The target is a 50S ribosomal protein L7ae-like protein from Clostridia, or possibly one domain of it. An antibody Fv is modelled against a site that spans its N-terminus, several strands and the neighbouring helices and loops.

Target sequence: MLDELKNGRKTVGIKQSLKAVEAGTARLLFIAKDADEKVVGNLKVLAQNSSIEIVYVDTMKQLGKACGIEVGASAACLLK

Starting antibody: VH: EVQLVQSGAEVKKPGSSVKVSCKASGGSSSLLLYSWVRQAPGQGLEWMGAILLLFDLTNYAQKFQGRVTITADESTSTAYMELSSLRSEDTAVYYCARRNLAEDSPDYWGQGTLVTVSS VL: NFMLTQPHSVSESPGKTVTISCTRSSGSIGSNYVQWYQQRPGSAPTTVIYETNKRPSGVPDRFSGSIDSSSNSASLTISGLKTEDEADYYCQSYAGSVMKGVFGGGTKLTVL

The predicted pose of the binder on its target:
């Protein structure tokens, strides 16, 4: 099975994911449901206004693990 | 091109359960989204729920919450939808659809499975 | 969340152009991609438009999709109508996440 989020072209974290959405290079945006709203709020708004497809993942730990990192992630993007 | 083949038609009694399978040909991505949609006779398409393989993440329409369970078996490329406590108004054709979220590609649909609920 | 409203039926002559609308009741139509499915009698749906305006391989270029923010709607346009285009057409979008699908009520297209 190909695991594009772990091994593929991606961004991890708010700053990099925001840049990808702004640049139009994001294919799919992941946001952790337990992330602080002050942290992810602007990213959510930008993504919704840009027709970026979103998946809400239950926890930052789960998203971090899926990205192949040992810390939690509040957001990540799969790139085009 | 992806082909989805669903299990055969079923006749069920009220109060029982049905489990419909949907086997996909090809695809090896962890970002596969399976959706289940039904269509009662003479009616439109009704979204029931979905599963995203990567997180084993499911979401169900509120109307079906508590009665529907959607699962997938990655080793066999097969998704399943189980609907419990069947009633006559559950008589419908049940469709699966699959989309690879990692690719620029459309949904592909199974042929449908007729489930008839009658006494 | 929101509804997608389609006309119940439309009809048009072979060779002409028809547009089927899909109006979103709340929130912006542009917030989520819109798909269009064709369903011939007795058959499973097939995708004719995905990601608002893209055609799958094998779908003729006389099928096109668009959105209009002022009317908060998506449209499927079929030019050069053929009798084989006679079918039911459904729009579909998402409620904030690809994990939450929403369908329009469907439109019966008659080609006379």
């Amino acid at each position: 099975m190909l695991d594009e989020l772990k091994n593929g072209r991606k961004t991890v974290g708010i700053k990099q994911s925001l840049k990808a959405v702004e640049a139009g290079t994001a294919r799919l945006l992941f946001i952790a449901k337990d992330a602080d709203e002050k942290v992810v709020g602007n990213l959510k708004v930008l993504a919704q206004n840009s027709s970026i497809e979103i998946v809400y993942v239950d926890t930052m730990k789960q998203l971090g693990k899926a990205c192949g990192i040992e810390v939690g992630a509040s957001a990540a993007c799969l790139l085009k | 091109e992806v082909q989805l083949v669903q299990s055969g038609a079923e006749v069920k009694k009220p109060g029982s359960s049905v489990k419909v399978s949907c086997k996909a040909s090809g695809g090896s991505s962890s970002l596969l989204l399976y959706s289940w949609v039904r269509q009662a006779p003479g009616q439109g398409l009704e979204w029931m729920g979905a599963i995203l393989l990567l997180f084993d993440l499911t979401n169900y329409a509120q109307k079906f919450q508590g009665r529907v369970t959607i699962t997938a078996d990655e080793s066999t490329s097969t998704a399943y939808m189980e609907l419990s406590s069947l009633r006559s108004e559950d008589t419908a054709v049940y469709y699966c659809a699959r989309r690879n979220l990692a690719e620029d590609s459309p949904d592909y649909w199974g042929q449908g499975t007729l489930v008839t609920v009658s006494s | 969340n929101f509804m997608l409203t389609q006309p119940h039926s439309v009809s048009e002559s072979p060779g002409k152009t028809v547009t089927i609308s899909c109006t979103r009741s709340s929130g912006s139509i542009g917030s989520n991609y819109v798909q269009w499915y064709q369903q011939r009698p007795g058959s499973a749906p097939t995708t004719v438009i995905y990601e608002t305006n893209k055609r799958p391989s094998g779908v003729p270029d006389r099928f096109s999709g668009s959105i209009d923010s002022s009317s908060n709607s998506a449209s499927l346009t079929i030019s050069g109508l053929k009798t084989e285009d006679e079918a039911d057409y459904y729009c579909q979008s998402y409620a904030g996440s690809v994990m939450k699908g929403v369908f329009g009520g469907g439109t019966k297209l008659t080609v006379l």

Numbering is sequential along each chain. Antibody residues carry H: for the heavy chain or L: for the light chain, and target residues have no prefix. The site offers nonpolar side chains on strands (L28, F30, V55, V57) and helices (L5, L63, A66), along with charges at D3, E4, R27 and E53.

Each round tests one replacement against the baseline, the best design so far. Every structure and every effect on binding described here comes from computation rather than experiment.

What does H:S30D do to a CDR-H1 serine that rests against M1 and hydrogen-bonds to the backbone of L2? The replacement is expected to hurt, and is dropped. Aspartate keeps the backbone pairing with L2 and bonds to the backbone of E4, but it sits close to the acidic side chains of D3 and E4. Repulsion probably outweighs the added contact.

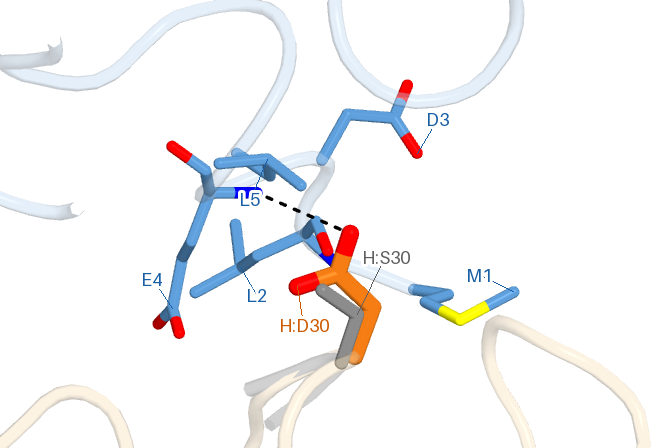
H:S30D is shown with the old side chain in gray, the new one in orange and target residues M1 to L5 in blue. Only one of the repeated predictions is pictured each time, with dashes for its possible hydrogen bonds; the text goes by what most predictions agree on, which may be fewer bonds.

In CDR-H2, H:L54 leans on L5, so how does H:L54M fare? It is expected to make little difference, and leucine stays. Methionine also reaches L5, suggesting that another long, nonpolar side chain can do the same job.

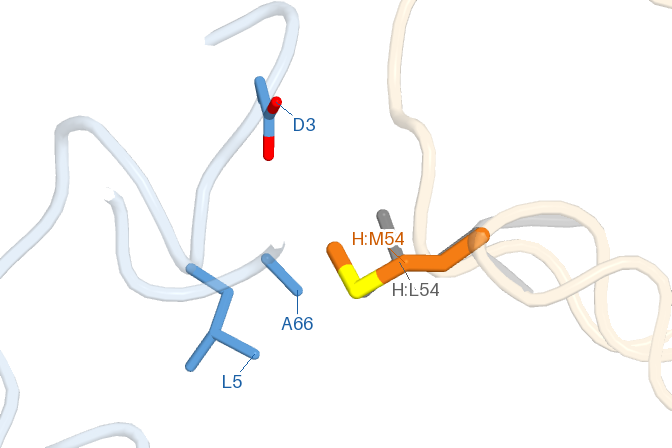
H:L54M appears beside D3, L5 and A66.

Its neighbour H:F55 nestles among F30, V57, Q62, L63 and A66. What follows from H:F55V? This is expected to hurt badly. The antibody can no longer be placed on the target with confidence, so its contacts are unknown. Valine is probably too short to fill this largely nonpolar patch between strands and helix.

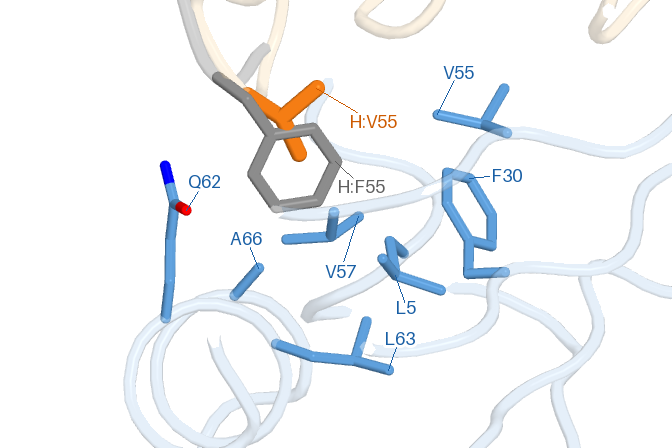
H:F55V is laid onto the baseline's pose, near F30, V57, Q62, L63 and A66.

Can H:R99K stand in for the CDR-H3 arginine that forms a salt bridge with E53? Although it preserves the charge, it is expected to hurt greatly. Lysine loses the bridge and only grazes N49. The pairing may depend on arginine's reach and its broad, hydrogen-bonding tip.

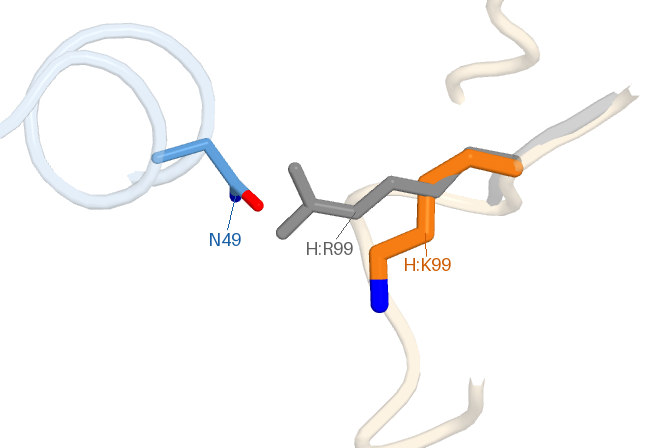
H:R99K is shown near N49, with the old binder laid onto the new pose.

What happens with H:S28Y, where the serine pairs backbone to backbone with L2? No real change in binding is expected, so serine remains. Tyrosine merely brushes L2, while H:S30 gains contact with D3 and hydrogen bonds to E4, which may offset the lost pairing.

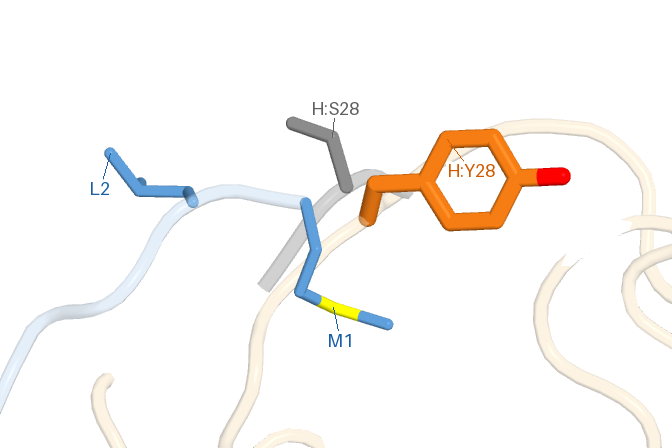
H:S28Y is drawn with M1 and L2.

Over in CDR-L1, L:N32 hardly reaches S51. Does L:N32H matter? It is expected neither to help nor to hurt, and is not kept. Histidine only skims S51 and I52, so both residues seem too peripheral to contribute much.

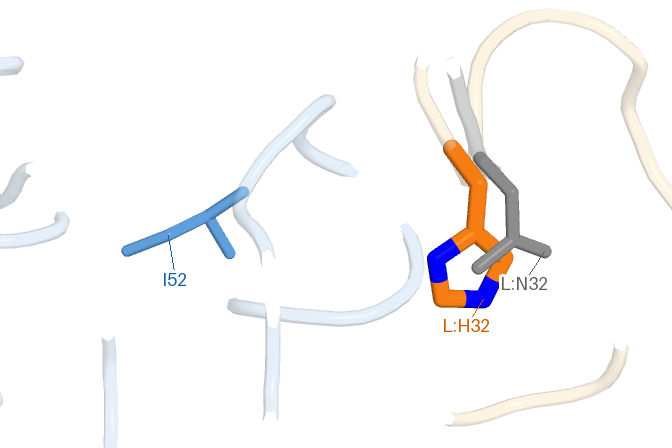
L:N32H is pictured next to I52.

L:G30 hydrogen-bonds to S51 through its backbone. What comes of adding a ring with L:G30Y? Predicted binding stays about level, and the baseline keeps glycine. Tyrosine retains the bond and lies against N49 and S50, but covering these polar residues apparently earns little.

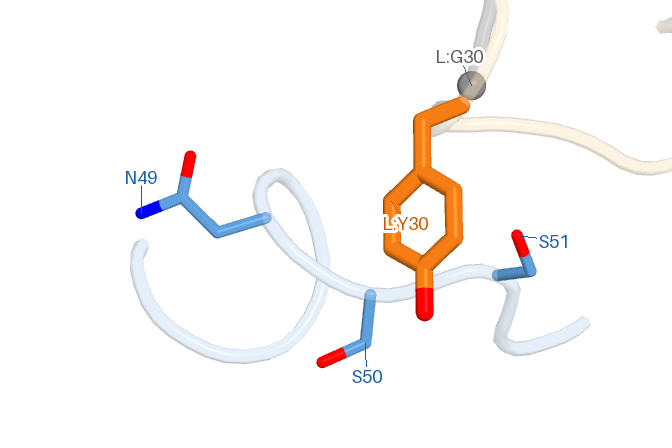
L:G30Y is shown alongside N49, S50 and S51.

How does H:F55M fare in place of the ring that contacts F30, V57 and the helix bearing A66? Methionine is expected to hurt. The antibody adopts a different pose, with this residue against L18 and N42. A flexible nonpolar chain seems unable to hold the original patch as the flat ring does.

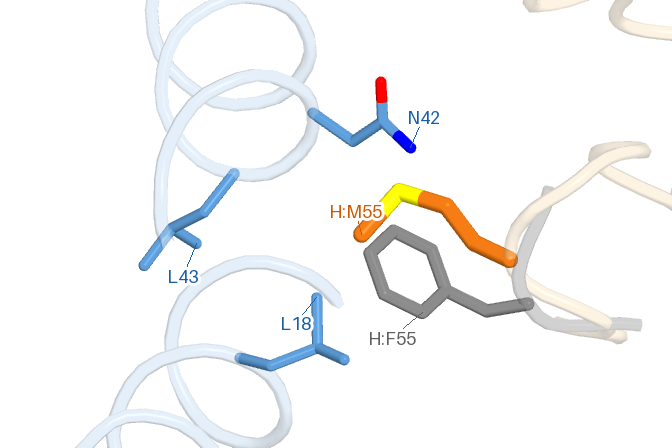
H:F55M appears with L18, N42 and L43, the old binder laid onto the new pose.

What if H:L54E puts a charge where leucine meets L5? That is expected to hurt severely, and no reliable pose emerges. A likely cause is the cost of burying a carboxylate against a nonpolar residue, close to the acidic D3 and E4.

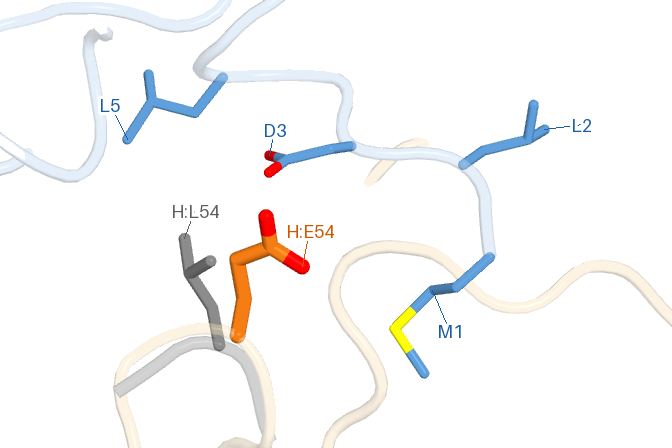
H:L54E is laid onto the baseline's pose beside M1, L2, D3 and L5.

Could H:R99H take over arginine's salt bridge to E53? It is expected to hurt a great deal, and leaves the antibody's placement uncertain. Histidine is shorter and mostly uncharged at neutral pH, so it probably offers neither the reach nor the charge for this pairing.

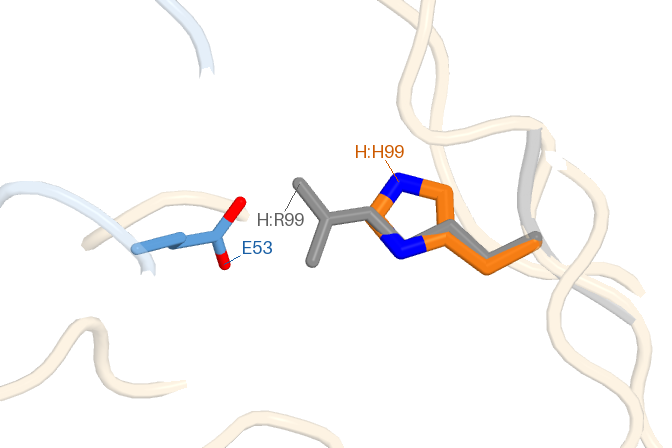
H:R99H is laid onto the baseline's pose near E53.

The ring of L:Y33 lies against S51 and E53. What is the effect of L:Y33N? It is expected to help greatly, and joins the baseline. Asparagine hydrogen-bonds to E53, and elsewhere H:L31 now meets E4 and H:L54 meets F30. A small amide plausibly suits the glutamate better than a bulky ring, and may let the heavy chain settle closer.

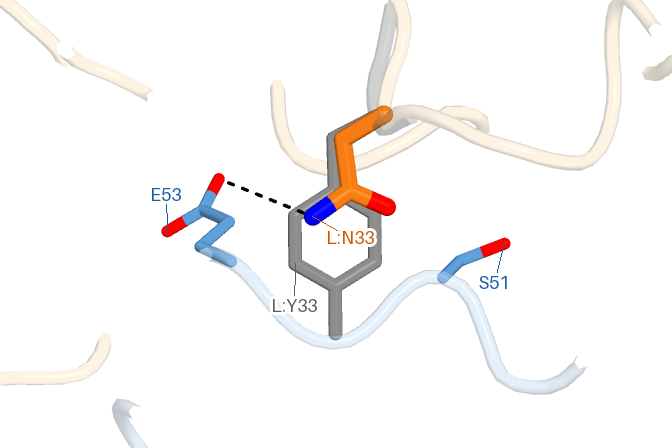
L:Y33N is drawn with S51 and E53.

On this baseline, what does L:G30A do to the glycine whose backbone bonds to S51? The expected effect is negligible, so glycine stays. The bond survives, and L:E51 gains a salt bridge to R27 without evident benefit. As with tyrosine, a contact made by the backbone seems indifferent to the side chain.

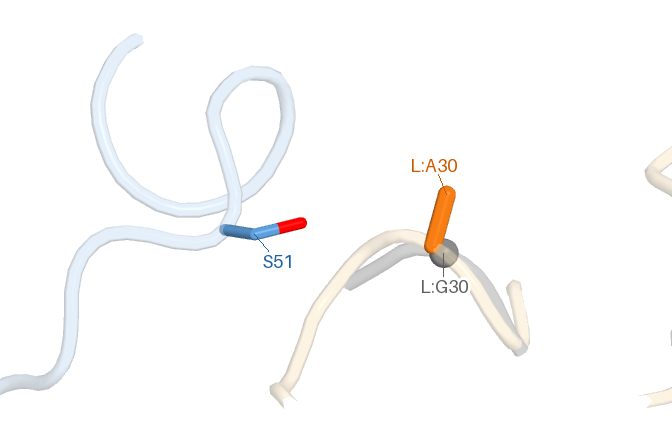
L:G30A is shown beside S51.

H:L54 now touches both L5 and F30, so will H:L54V serve there? Valine is expected to hurt sharply. It makes no consistent contact with the target, and the H:S28 bond to L2 also goes. Taken with methionine and glutamate, this suggests that the position needs both length and nonpolar character.

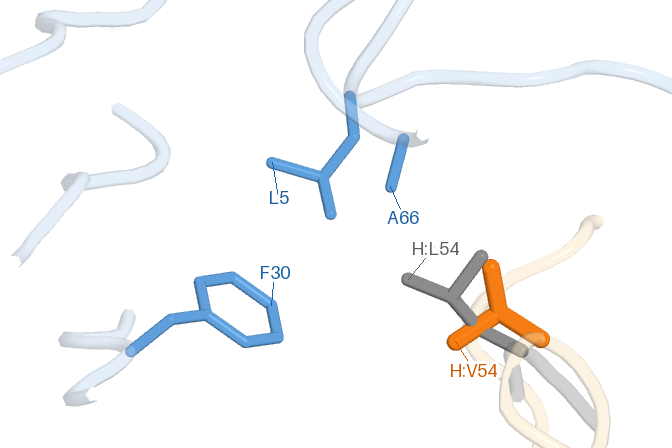
H:L54V is pictured with L5, F30 and A66.

What about H:S29I, at a serine that hydrogen-bonds to E4? This replacement is expected to hurt considerably. Isoleucine has no hydroxyl for that bond and scarcely touches M1, while H:S28 and H:S30 both lose their backbone pairing with L2. The serine may hold the whole loop in register with the target's N-terminus.

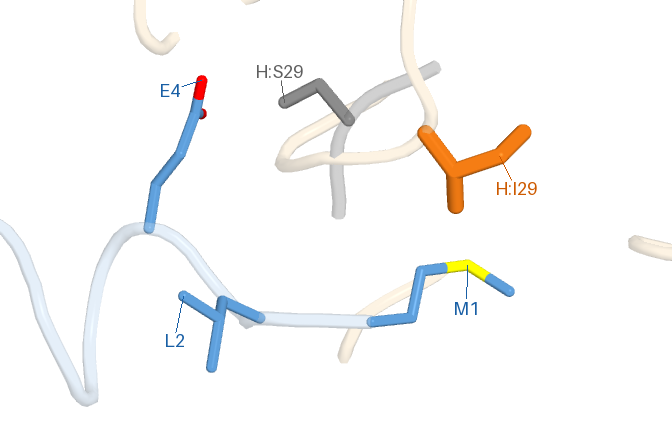
H:S29I appears near M1, L2 and E4.

H:A102 touches E4 and bonds to R27 through its own backbone. How does the much larger H:A102W do? It is expected to hurt. Tryptophan keeps those contacts and adds G8 and L78, but CDR-H1 again loses its backbone pairing with L2. Bulk in one loop may be displacing another, despite new bonds from H:S30 to E4.

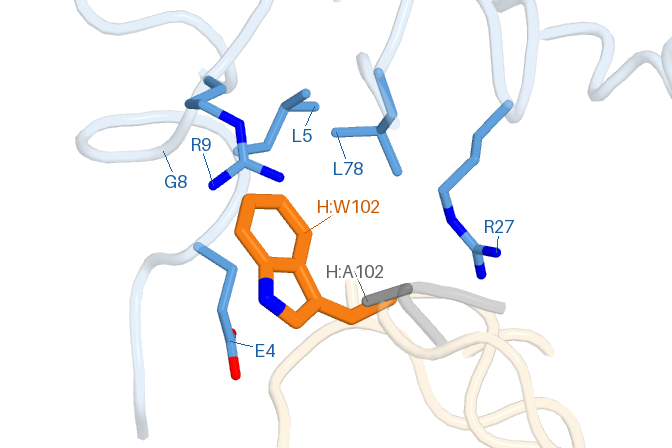
H:A102W is shown among E4, G8, R27 and L78.

H:D104 makes only glancing contact with R27. Where does H:D104P lead? Proline is expected to help, and is carried forward. It too hardly touches R27, so direct contact does not explain the gain. Elsewhere H:L31 reaches L28 and L:E51 forms a salt bridge with R27, though H:R99 also comes near that like charge. Proline may favorably restrict the shape of CDR-H3.

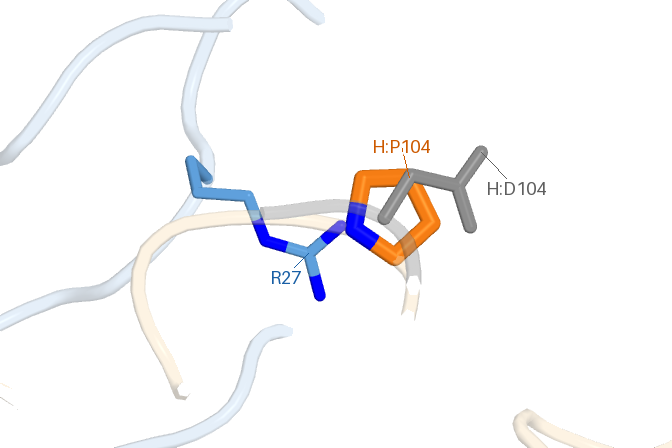
H:D104P is drawn next to R27.

What does H:F55Y bring by adding a hydroxyl to the ring seated against F30, V57, Q62 and A66? It is expected to hurt heavily. The pose changes, with tyrosine resting on L18 and N42 and hydrogen-bonding to the latter. The original patch may lack either room or a partner for the hydroxyl.

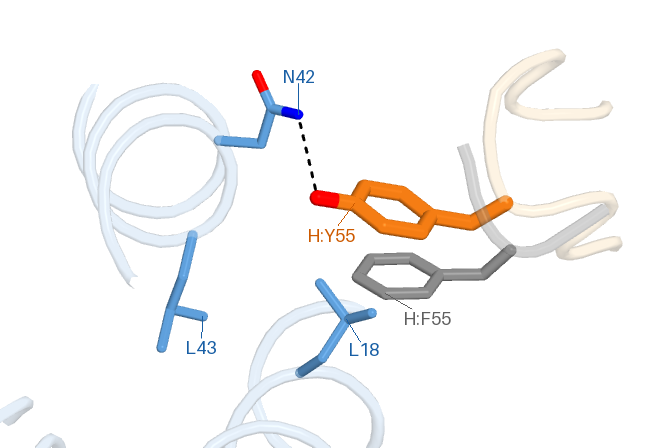
H:F55Y is shown with L18, N42 and L43, the old binder laid onto the new pose.

Does H:S28D alter things at the serine whose backbone pairs with L2? Binding is expected to stay much the same, and the baseline stands. Aspartate keeps the pairing and also rests against L2. Along with the tyrosine result, this suggests that the side chain here matters little.

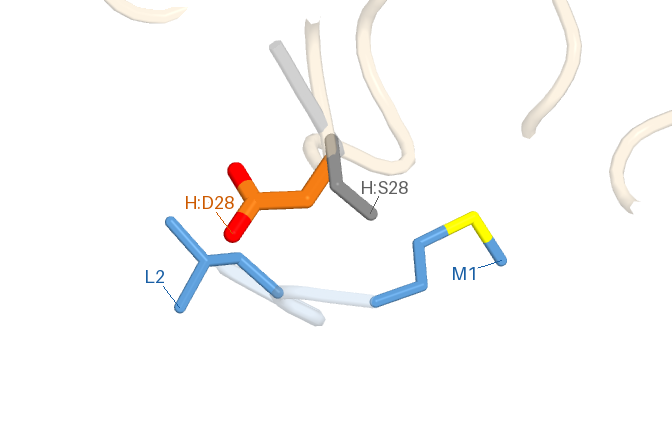
H:S28D appears beside M1 and L2.

The best design overall carries L:Y33N and H:D104P, and is predicted to bind far better than the starting antibody.

Final antibody: VH: EVQLVQSGAEVKKPGSSVKVSCKASGGSSSLLLYSWVRQAPGQGLEWMGAILLLFDLTNYAQKFQGRVTITADESTSTAYMELSSLRSEDTAVYYCARRNLAEPSPDYWGQGTLVTVSS VL: NFMLTQPHSVSESPGKTVTISCTRSSGSIGSNNVQWYQQRPGSAPTTVIYETNKRPSGVPDRFSGSIDSSSNSASLTISGLKTEDEADYYCQSYAGSVMKGVFGGGTKLTVL

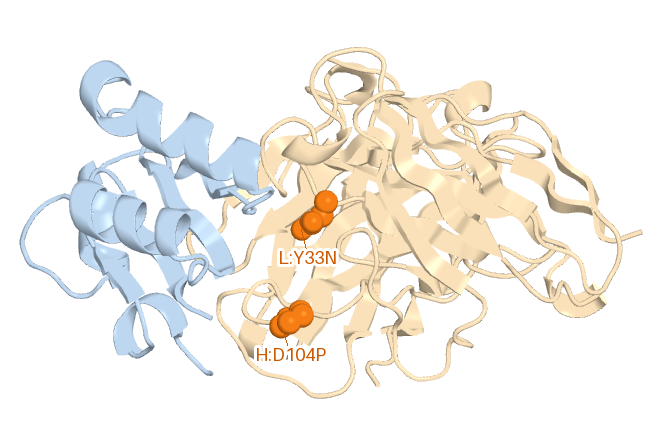
The final complex shows the target in pale blue, the binder in pale orange and the side chains that differ from the start as orange spheres.

For this target, the predictions favor a closely fitted nonpolar core: phenylalanine at H:55 against F30, V57 and A66, and a long nonpolar side chain, leucine or methionine, at H:54 against L5. They favor meeting E53 with arginine at H:99 and asparagine at L:33. Along the N-terminus they prefer serines at H:29 and H:30, which bond to E4 and accompany the backbone pairing with L2. In CDR-H3 they prefer alanine to tryptophan at H:102, and proline to aspartate at H:104.

The replacements tried at H:28, L:30 and L:32 leave predicted binding about the same. The predictions argue against acidic residues at H:30 or H:54, and against bulk that loosens CDR-H1 from L2. They also warn against assuming that similar residues are interchangeable at the key positions, since H:R99K, H:L54V and H:F55Y are all expected to hurt badly.